# Recognizing the helices and tail of a tetratricopeptide repeat protein

A binder for this site must fit two kinds of surface at once. The target, a tetratricopeptide repeat-containing protein from Roseobacteraceae, presents helices that mix hydrophobic and charged side chains, followed by a loop tail with exposed backbone. Binding is inferred throughout from computed structures, and nothing here has been measured.

Target sequence: MRLPFLSVCFWAVVALSVNAQEGDSTDLSRYEVFKEGETIVSLDRLQTMEDEYKTLVAEAECKEALPMIVAFYEAANKTSNILRRGNEPFYDATRDDRESVGRNRDLLNTLIAAENASNNLIKQRNVAWVEEAKCLLQVGDNEAAIHRLYRALDYIGTDHDEQALWKEARDLLWKEVGFRTDQ

Starting minibinder: REDELFELLDSDDDDYTIAELLEAFREFFEDRGRSFSYDPSKVPPNSRFLRKIFRLFIRGFDFLDDR

Predicted structure:
């Protein structure tokens, strides 16, 4: 019983399109994930973009990787923001409205899925920021790398999930500004 | 000590030189049994930027310390 990772991404995309199936008669349209006229990159496409830039980085093709890294994390950040905006009416809602959403199982599952996808995209963006900085160092643009690492350190969490990435970015930044901490 | 570093980093004032900032940072690590050194040729010559760099590490300081 194997699930290709593309099928997993397809399921996530389907989950993001759930607004067409409401669980009850309550008007919950203000909790829509997407607004009319907005363009969003699908989660499947984001996964393909991530895989492509990681392949170039693994081959040390940083000159080619850099525009793909930037395209990926810009799309991941925009998609994460769109997903989070879809949840904002729930977080700002009255107690009665939040209880109504909580009783709607399909809408609640959609909001949970959107929050999880948004959080995962932010983590993937943070990884891509550090990989951009490493590629900038390889091509000799140390000043840009320092600024990328500085930004990344401001956003990378220090919880269990991101501690290793934060420490890597910190160590890279300290090395590039001439600092060394032994032990 | 720790309070002096936080007070320095939270200051909006440009009264501190780069040398004073680096010394404060060295003392911060030494108080915790850690060493700190620097390469003067690489240190950015910008006090505001150095303060921003130091501030970012306060956010993650807890996994560098036993809090």
């Amino acid at each position: 019983m194997r699930l290709p990772f593309l099928s997993v991404c397809f399921w996530a995309v389907v989950a993001l399109s759930v607004n067409a199936q409401e669980g009850d008669s309550t008007d919950l349209s203000r909790y829509e994930v997407f607004k009319e006229g907005e363009t969003i990159v699908s989660l499947d496409r984001l996964q393909t973009m991530e895989d492509e830039y990681k392949t170039l980085v693994a081959e040390a093709e940083c000159k080619e990787a850099l525009p793909m890294i930037v395209a990926f994390y810009e799309a991941a950040n925009k998609t994460s923001n769109i997903l989070r905006r879809g949840n904002e009416p729930f977080y700002d809602a009255t107690r009665d409205d939040r209880e109504s959403v909580g009783r709607n199982r399909d809408l609640l599952n959609t909001l949970i899925a959107a929050e999880n996808a948004s959080n995962n995209l932010i983590k993937q963006r943070n990884v891509a920021w550090v990989e951009e900085a490493k590629c900038l160092l390889q091509v000799g643009d140390n000043e840009a790398a320092i600024h990328r690492l500085y930004r990344a350190l401001d956003y990378i969490g220090t919880d269990h999930d991101e501690q290793a990435l934060w420490k890597e970015a910190r160590d890279l930044l300290w090395k590039e500004v001439g600092f060394r901490t032994d032990q | 000590r720790e309070d002096e570093l936080f007070e320095l980093l939270d200051s909006d004032d440009d009264d501190y030189t780069i040398a004073e900032l680096l010394e404060a940072f060295r003392e911060f690590f030494e108080d915790r049994g850690r060493s700190f050194s620097y390469d003067p040729s690489k240190v950015p010559p910008n006090s505001r930027f150095l303060r921003k760099i130091f501030r970012l590490f306060i956010r993650g300081f807890d996994f560098l310390d036993d809090r």

Residues numbered up to 67 belong to the binder, and those from 146 onward to the target. Each step alters the reference, the best design so far, and is compared with it.

## Step 1: Arg34 to lysine, Leu56 to isoleucine

With lysine in place of Arg34 and isoleucine in place of Leu56, predicted affinity is essentially unchanged, and the reference stays. Loop residue 34 gives up packing and a backbone hydrogen bond at target Gln183 and only grazes Asp182. In helix 3, isoleucine covers Tyr150 and Leu153 as its isomer did.

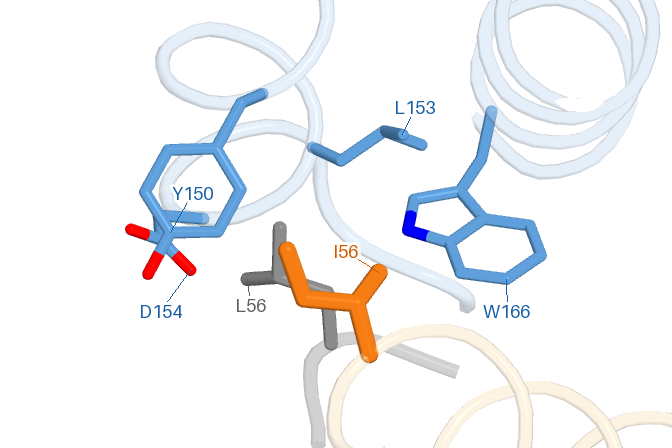
Isoleucine (orange) in place of Leu56 (gray), with target Tyr150, Leu153, Asp154 and Trp166 (blue). Dashes in these pictures mark polar contacts in a single prediction; the text follows the consensus of the predictions, so the two can differ.

## Step 2: Phe25 to glutamine

Glutamine in place of Phe25 is predicted to weaken binding. This helix 2 ring rests on target Trp174, and a polar amide is probably a poor substitute against the indole. The variant cannot be placed reliably and is dropped.

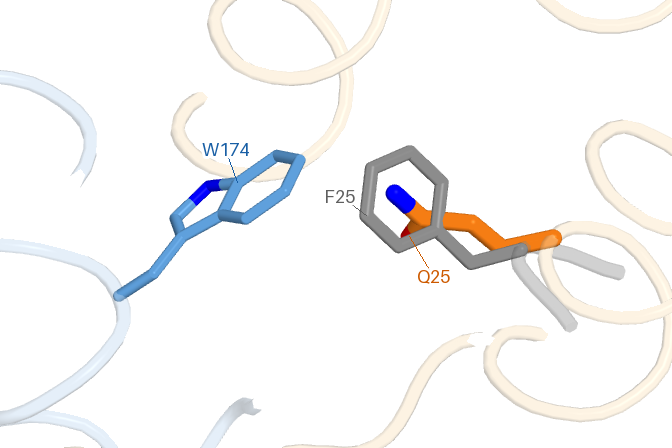
Glutamine in place of Phe25 near target Trp174, overlaid on the earlier pose.

## Step 3: Lys42 to asparagine

With asparagine in place of Lys42, predicted affinity falls. The loop lysine lies against target Gly178, which a shorter side chain may not reach, though the variant's position is too uncertain to tell. Lysine stays.

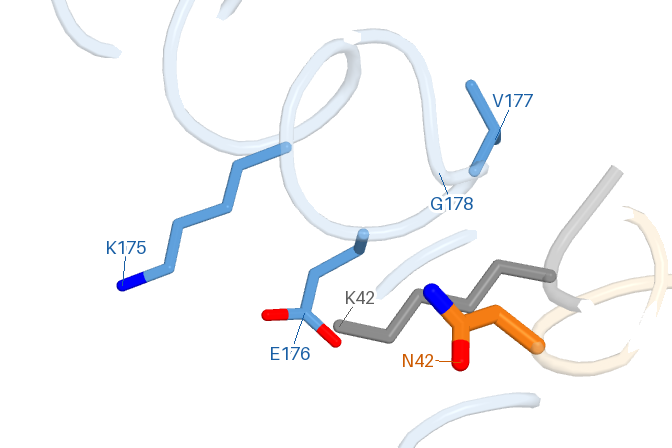
Asparagine in place of Lys42, with target Lys175, Glu176, Val177 and Gly178.

## Step 4: Lys52 to methionine, Phe57 to valine

Methionine in place of Lys52, together with valine in place of Phe57, lowers predicted affinity. In the reference, these helix 3 residues pack against target Tyr150 and against Arg170 and Trp174, respectively. Losing the charge or the ring could matter, but no dependable complex emerges. Neither change is kept.

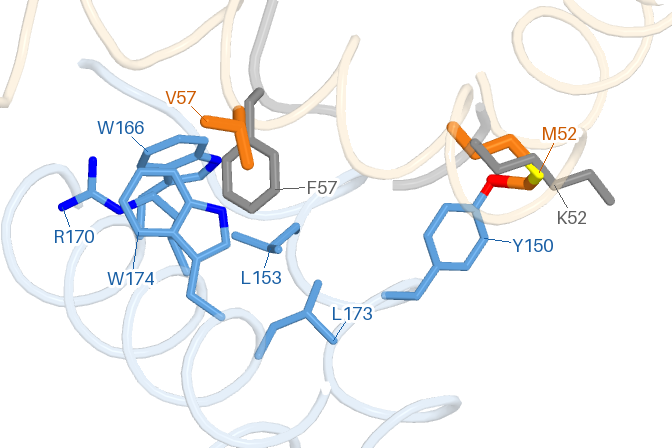
Valine in place of Phe57 and methionine in place of Lys52, with target Tyr150, Arg170 and Trp174.

## Step 5: Arg34 to proline

Predicted affinity decreases with proline in place of Arg34, and the binding mode becomes uncertain. Step 1 lost the Gln183 contacts without evident cost, so proline's constraint on the loop backbone is the likelier cause. Arginine remains.

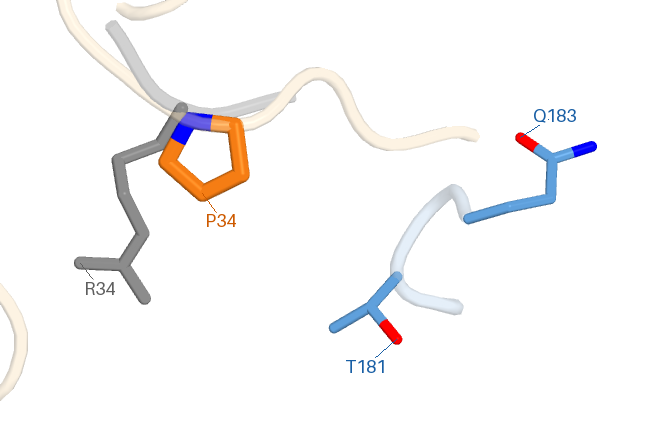
Proline in place of Arg34, with target Thr181 and Gln183.

## Step 6: Asp39 to leucine, Phe57 to valine

Leucine in place of Asp39 and valine in place of Phe57 are predicted to weaken binding, and both are discarded. Loop residue 39 pairs its backbone with target Gly178; whether leucine preserves this is unresolved. Valine's recurrence from step 4 suggests it is too small for Arg170 and Trp174, but it is never tested alone.

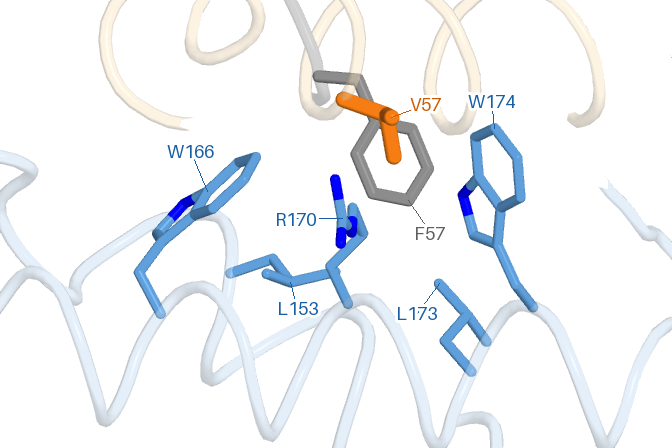
Valine in place of Phe57, with target Leu153, Trp166, Arg170, Leu173 and Trp174.

## Step 7: Leu22 to proline, Leu56 to tyrosine

With proline in place of Leu22 and tyrosine in place of Leu56, predicted affinity falls. Proline may distort helix 2 where leucine meets target Phe179, and tyrosine may crowd Tyr150 and Leu153. Lacking a trustworthy structure, neither explanation can be checked. Both leucines stay.

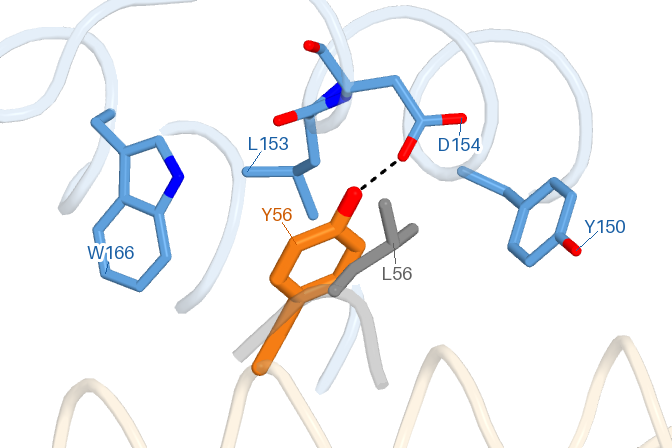
Tyrosine in place of Leu56, with target Tyr150, Leu153, Asp154 and Trp166.

## Step 8: Ser47 to leucine, Leu64 to alanine

With leucine in place of Ser47 and alanine in place of Leu64, predicted affinity rises, giving a new reference. Their own contacts explain little: position 47 in helix 3 has no lasting partner, and position 64 in helix 4 merely brushes Lys167 instead of Arg170.

The benefit may be indirect. Binder Lys52 gains a salt bridge with Asp154 and a hydrogen bond to the Tyr150 backbone, and Phe49 reaches Val177, although Leu56 leaves Tyr150.

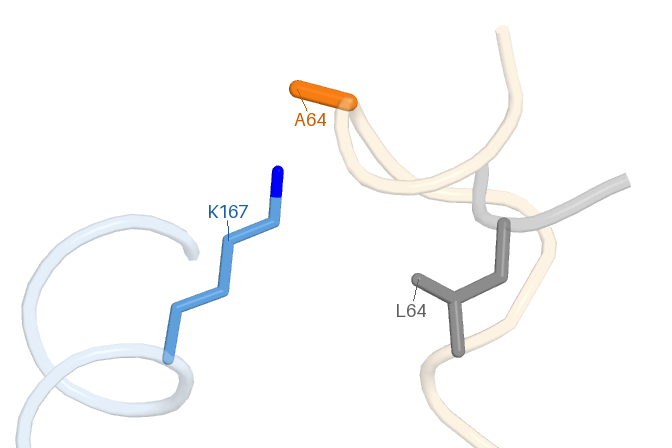
Alanine in place of Leu64 near target Lys167, with the old binder overlaid on the new pose.

## Step 9: Phe49 to methionine

Methionine in place of Phe49 is predicted to strengthen binding and is carried forward. This helix 3 position keeps target Ile146 and Tyr150 but releases Val177; a flexible hydrophobic chain may fit better than a rigid ring. Elsewhere, Lys42 gains packing against Glu176 and a hydrogen bond to the Lys175 backbone. Phe25 shifts from Trp174 to Phe179, which Phe54 leaves.

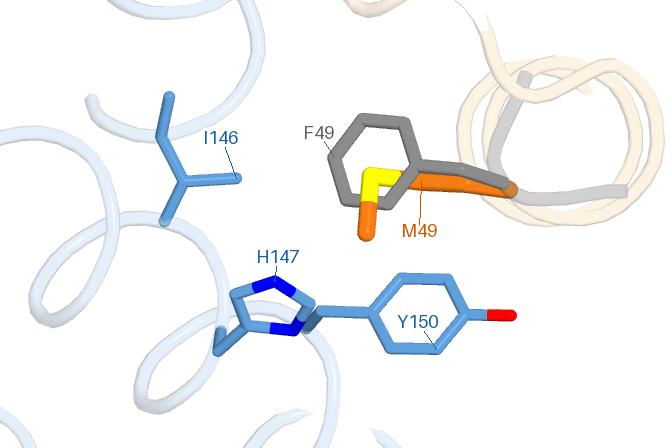
Methionine in place of Phe49, with target Ile146, His147 and Tyr150 and the old binder overlaid on the new pose.

## Step 10: Phe25 to tyrosine, Phe54 to leucine

Predicted affinity falls sharply with tyrosine in place of Phe25 and leucine in place of Phe54. The original rings, in helices 2 and 3, meet target Phe179 and Trp174, respectively. An added hydroxyl or a lost ring could upset this aromatic cluster, but the variant's arrangement is unclear. The reference stands.

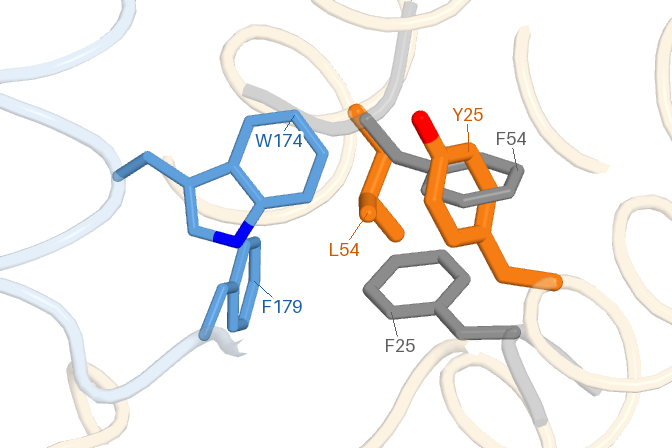
Leucine in place of Phe54 and tyrosine in place of Phe25, with target Trp174 and Phe179.

## Step 11: Phe29 to alanine, Phe63 to leucine

Alanine in place of Phe29 and leucine in place of Phe63 increase predicted affinity, and both enter the reference. Position 29 in helix 2 lets go of target Trp174 and Thr181, while position 63 in helix 4 keeps Thr158 and adds Trp166.

Phe25 returns to Trp174, Phe54 regains Phe179, and Ser35 pairs backbones with Asp182, while Lys42 loses its recent gains. Smaller side chains may allow this repacking, but neither change can be credited alone.

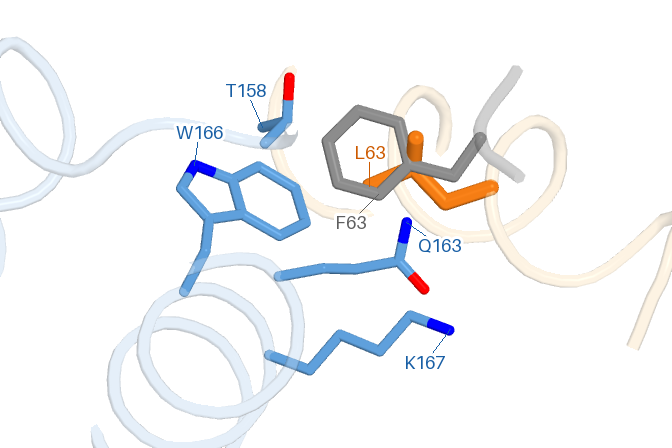
Leucine in place of Phe63, with target Thr158, Gln163, Trp166 and Lys167.

## Step 12: Ser35 to lysine, Phe54 to valine

With lysine in place of Ser35 and valine in place of Phe54, predicted affinity decreases, so neither is retained. Loop residue 35 keeps its backbone pairing with target Asp182, but valine loses both Trp174 and Phe179. That gap is the more plausible cause, consistent with step 10, where position 54 also shrinks.

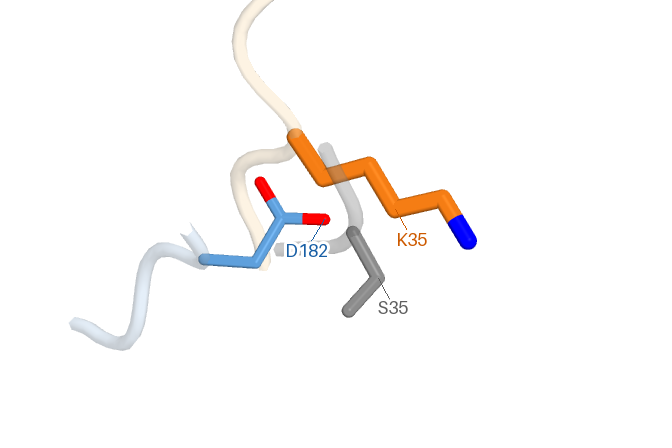
Lysine in place of Ser35, with target Asp182.

## Step 13: Tyr38 to threonine

Threonine in place of Tyr38 is predicted to weaken binding greatly and is set aside. The loop position still touches target Phe179, and Asp39 gains packing against Gly178, but Ser35 loses its pairing with Asp182. These shifts hardly explain so large a drop; the ring may support the loop's shape.

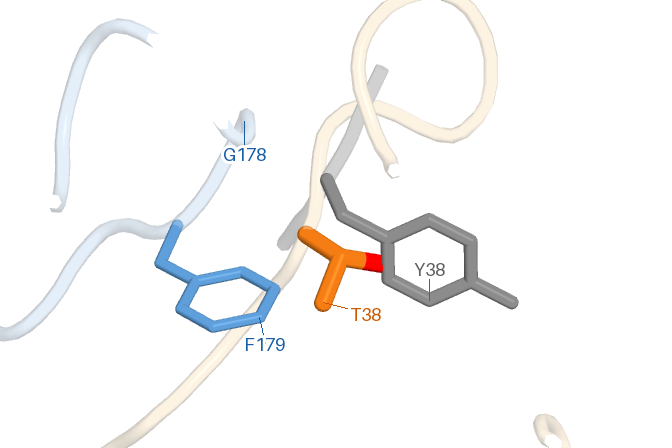
Threonine in place of Tyr38, with target Gly178 and Phe179.

## Step 14: Asp65 to phenylalanine

With phenylalanine in place of Asp65, predicted affinity rises, and the variant becomes the reference. The helix 4 aspartate had no stable partner, whereas the ring covers target Trp174 and Thr181, the surface Phe29 once occupied. Burying it probably drives the gain.

Ile53 and Leu56 also reach Tyr150, and Ser35 trades its Asp182 hydrogen bond for one to Thr181. Phe25 leaves Trp174, and Tyr38 leaves Phe179.

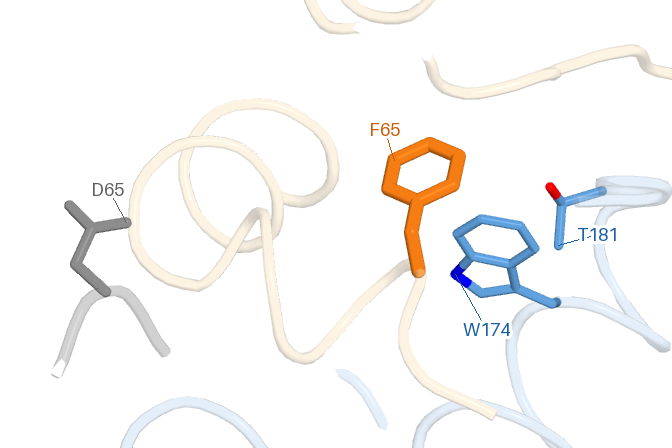
Phenylalanine in place of Asp65, with target Trp174 and Thr181 and the old binder overlaid on the new pose.

## Step 15: Ser37 to aspartate, Phe65 to glutamine

Aspartate in place of Ser37 and glutamine in place of Phe65 lower predicted affinity steeply, leaving the reference intact. The loop aspartate keeps the backbone pairing with target Arg180 and adds a salt bridge, but glutamine abandons Trp174 and Thr181. Given step 14, the lost ring probably outweighs the new charge pair.

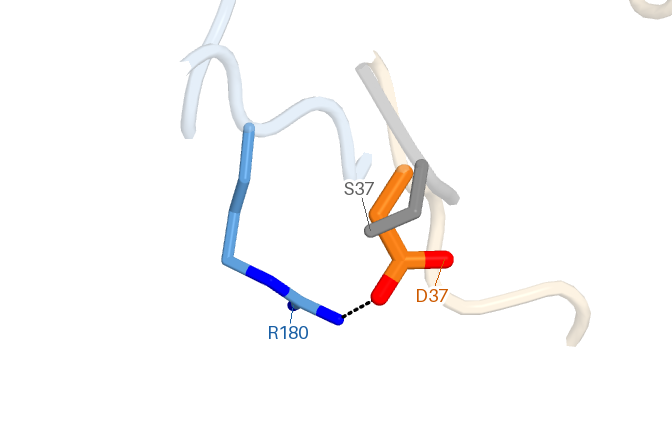
Aspartate in place of Ser37, with target Arg180 and the old binder overlaid on the new pose.

## Step 16: Asp66 to serine

Serine in place of Asp66 leaves predicted affinity about level and is not adopted. This loop residue loses its packing and salt bridge with target Lys167 but still hydrogen-bonds through its backbone to Arg170. The charge apparently contributes little.

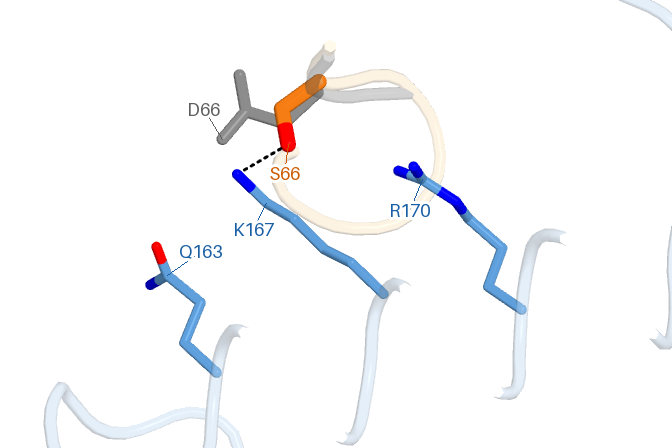
Serine in place of Asp66, with target Gln163, Lys167 and Arg170.

## What the target asks of a binder

The best design comes from step 14 and carries Ala29, Leu47, Met49, Leu63, Ala64 and Phe65. Its interface is confidently modelled, and its predicted affinity far exceeds the starting design's.

Final sequence: REDELFELLDSDDDDYTIAELLEAFREFAEDRGRSFSYDPSKVPPNLRMLRKIFRLFIRGFDLAFDR

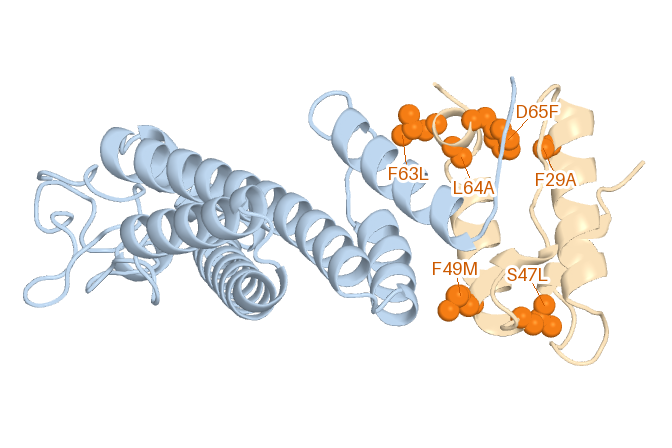
The final complex, with the target pale blue, the binder pale orange and side chains that differ from the start as orange spheres.

The predictions favor hydrophobic cover of the target's helices: methionine at binder position 49 against Ile146 and Tyr150, aliphatic residues at 53 and 56 around Tyr150, leucine at 63 against Trp166, and phenylalanine at 57 and 65 against Trp174. Along the tail, they favor Leu22, Phe36 and Phe54 around Phe179, with backbone hydrogen bonds from positions 35, 37 and 39 to Thr181, Arg180 and Gly178.

They also favor keeping Phe25, Tyr38 and Lys42, and avoiding proline at 34. Evidence from paired changes further argues against proline at 22, smaller residues at 54 or 57, and a polar residue at 65. The modelled salt bridges at positions 37 and 66 appear to matter less than well-fitted hydrophobic packing.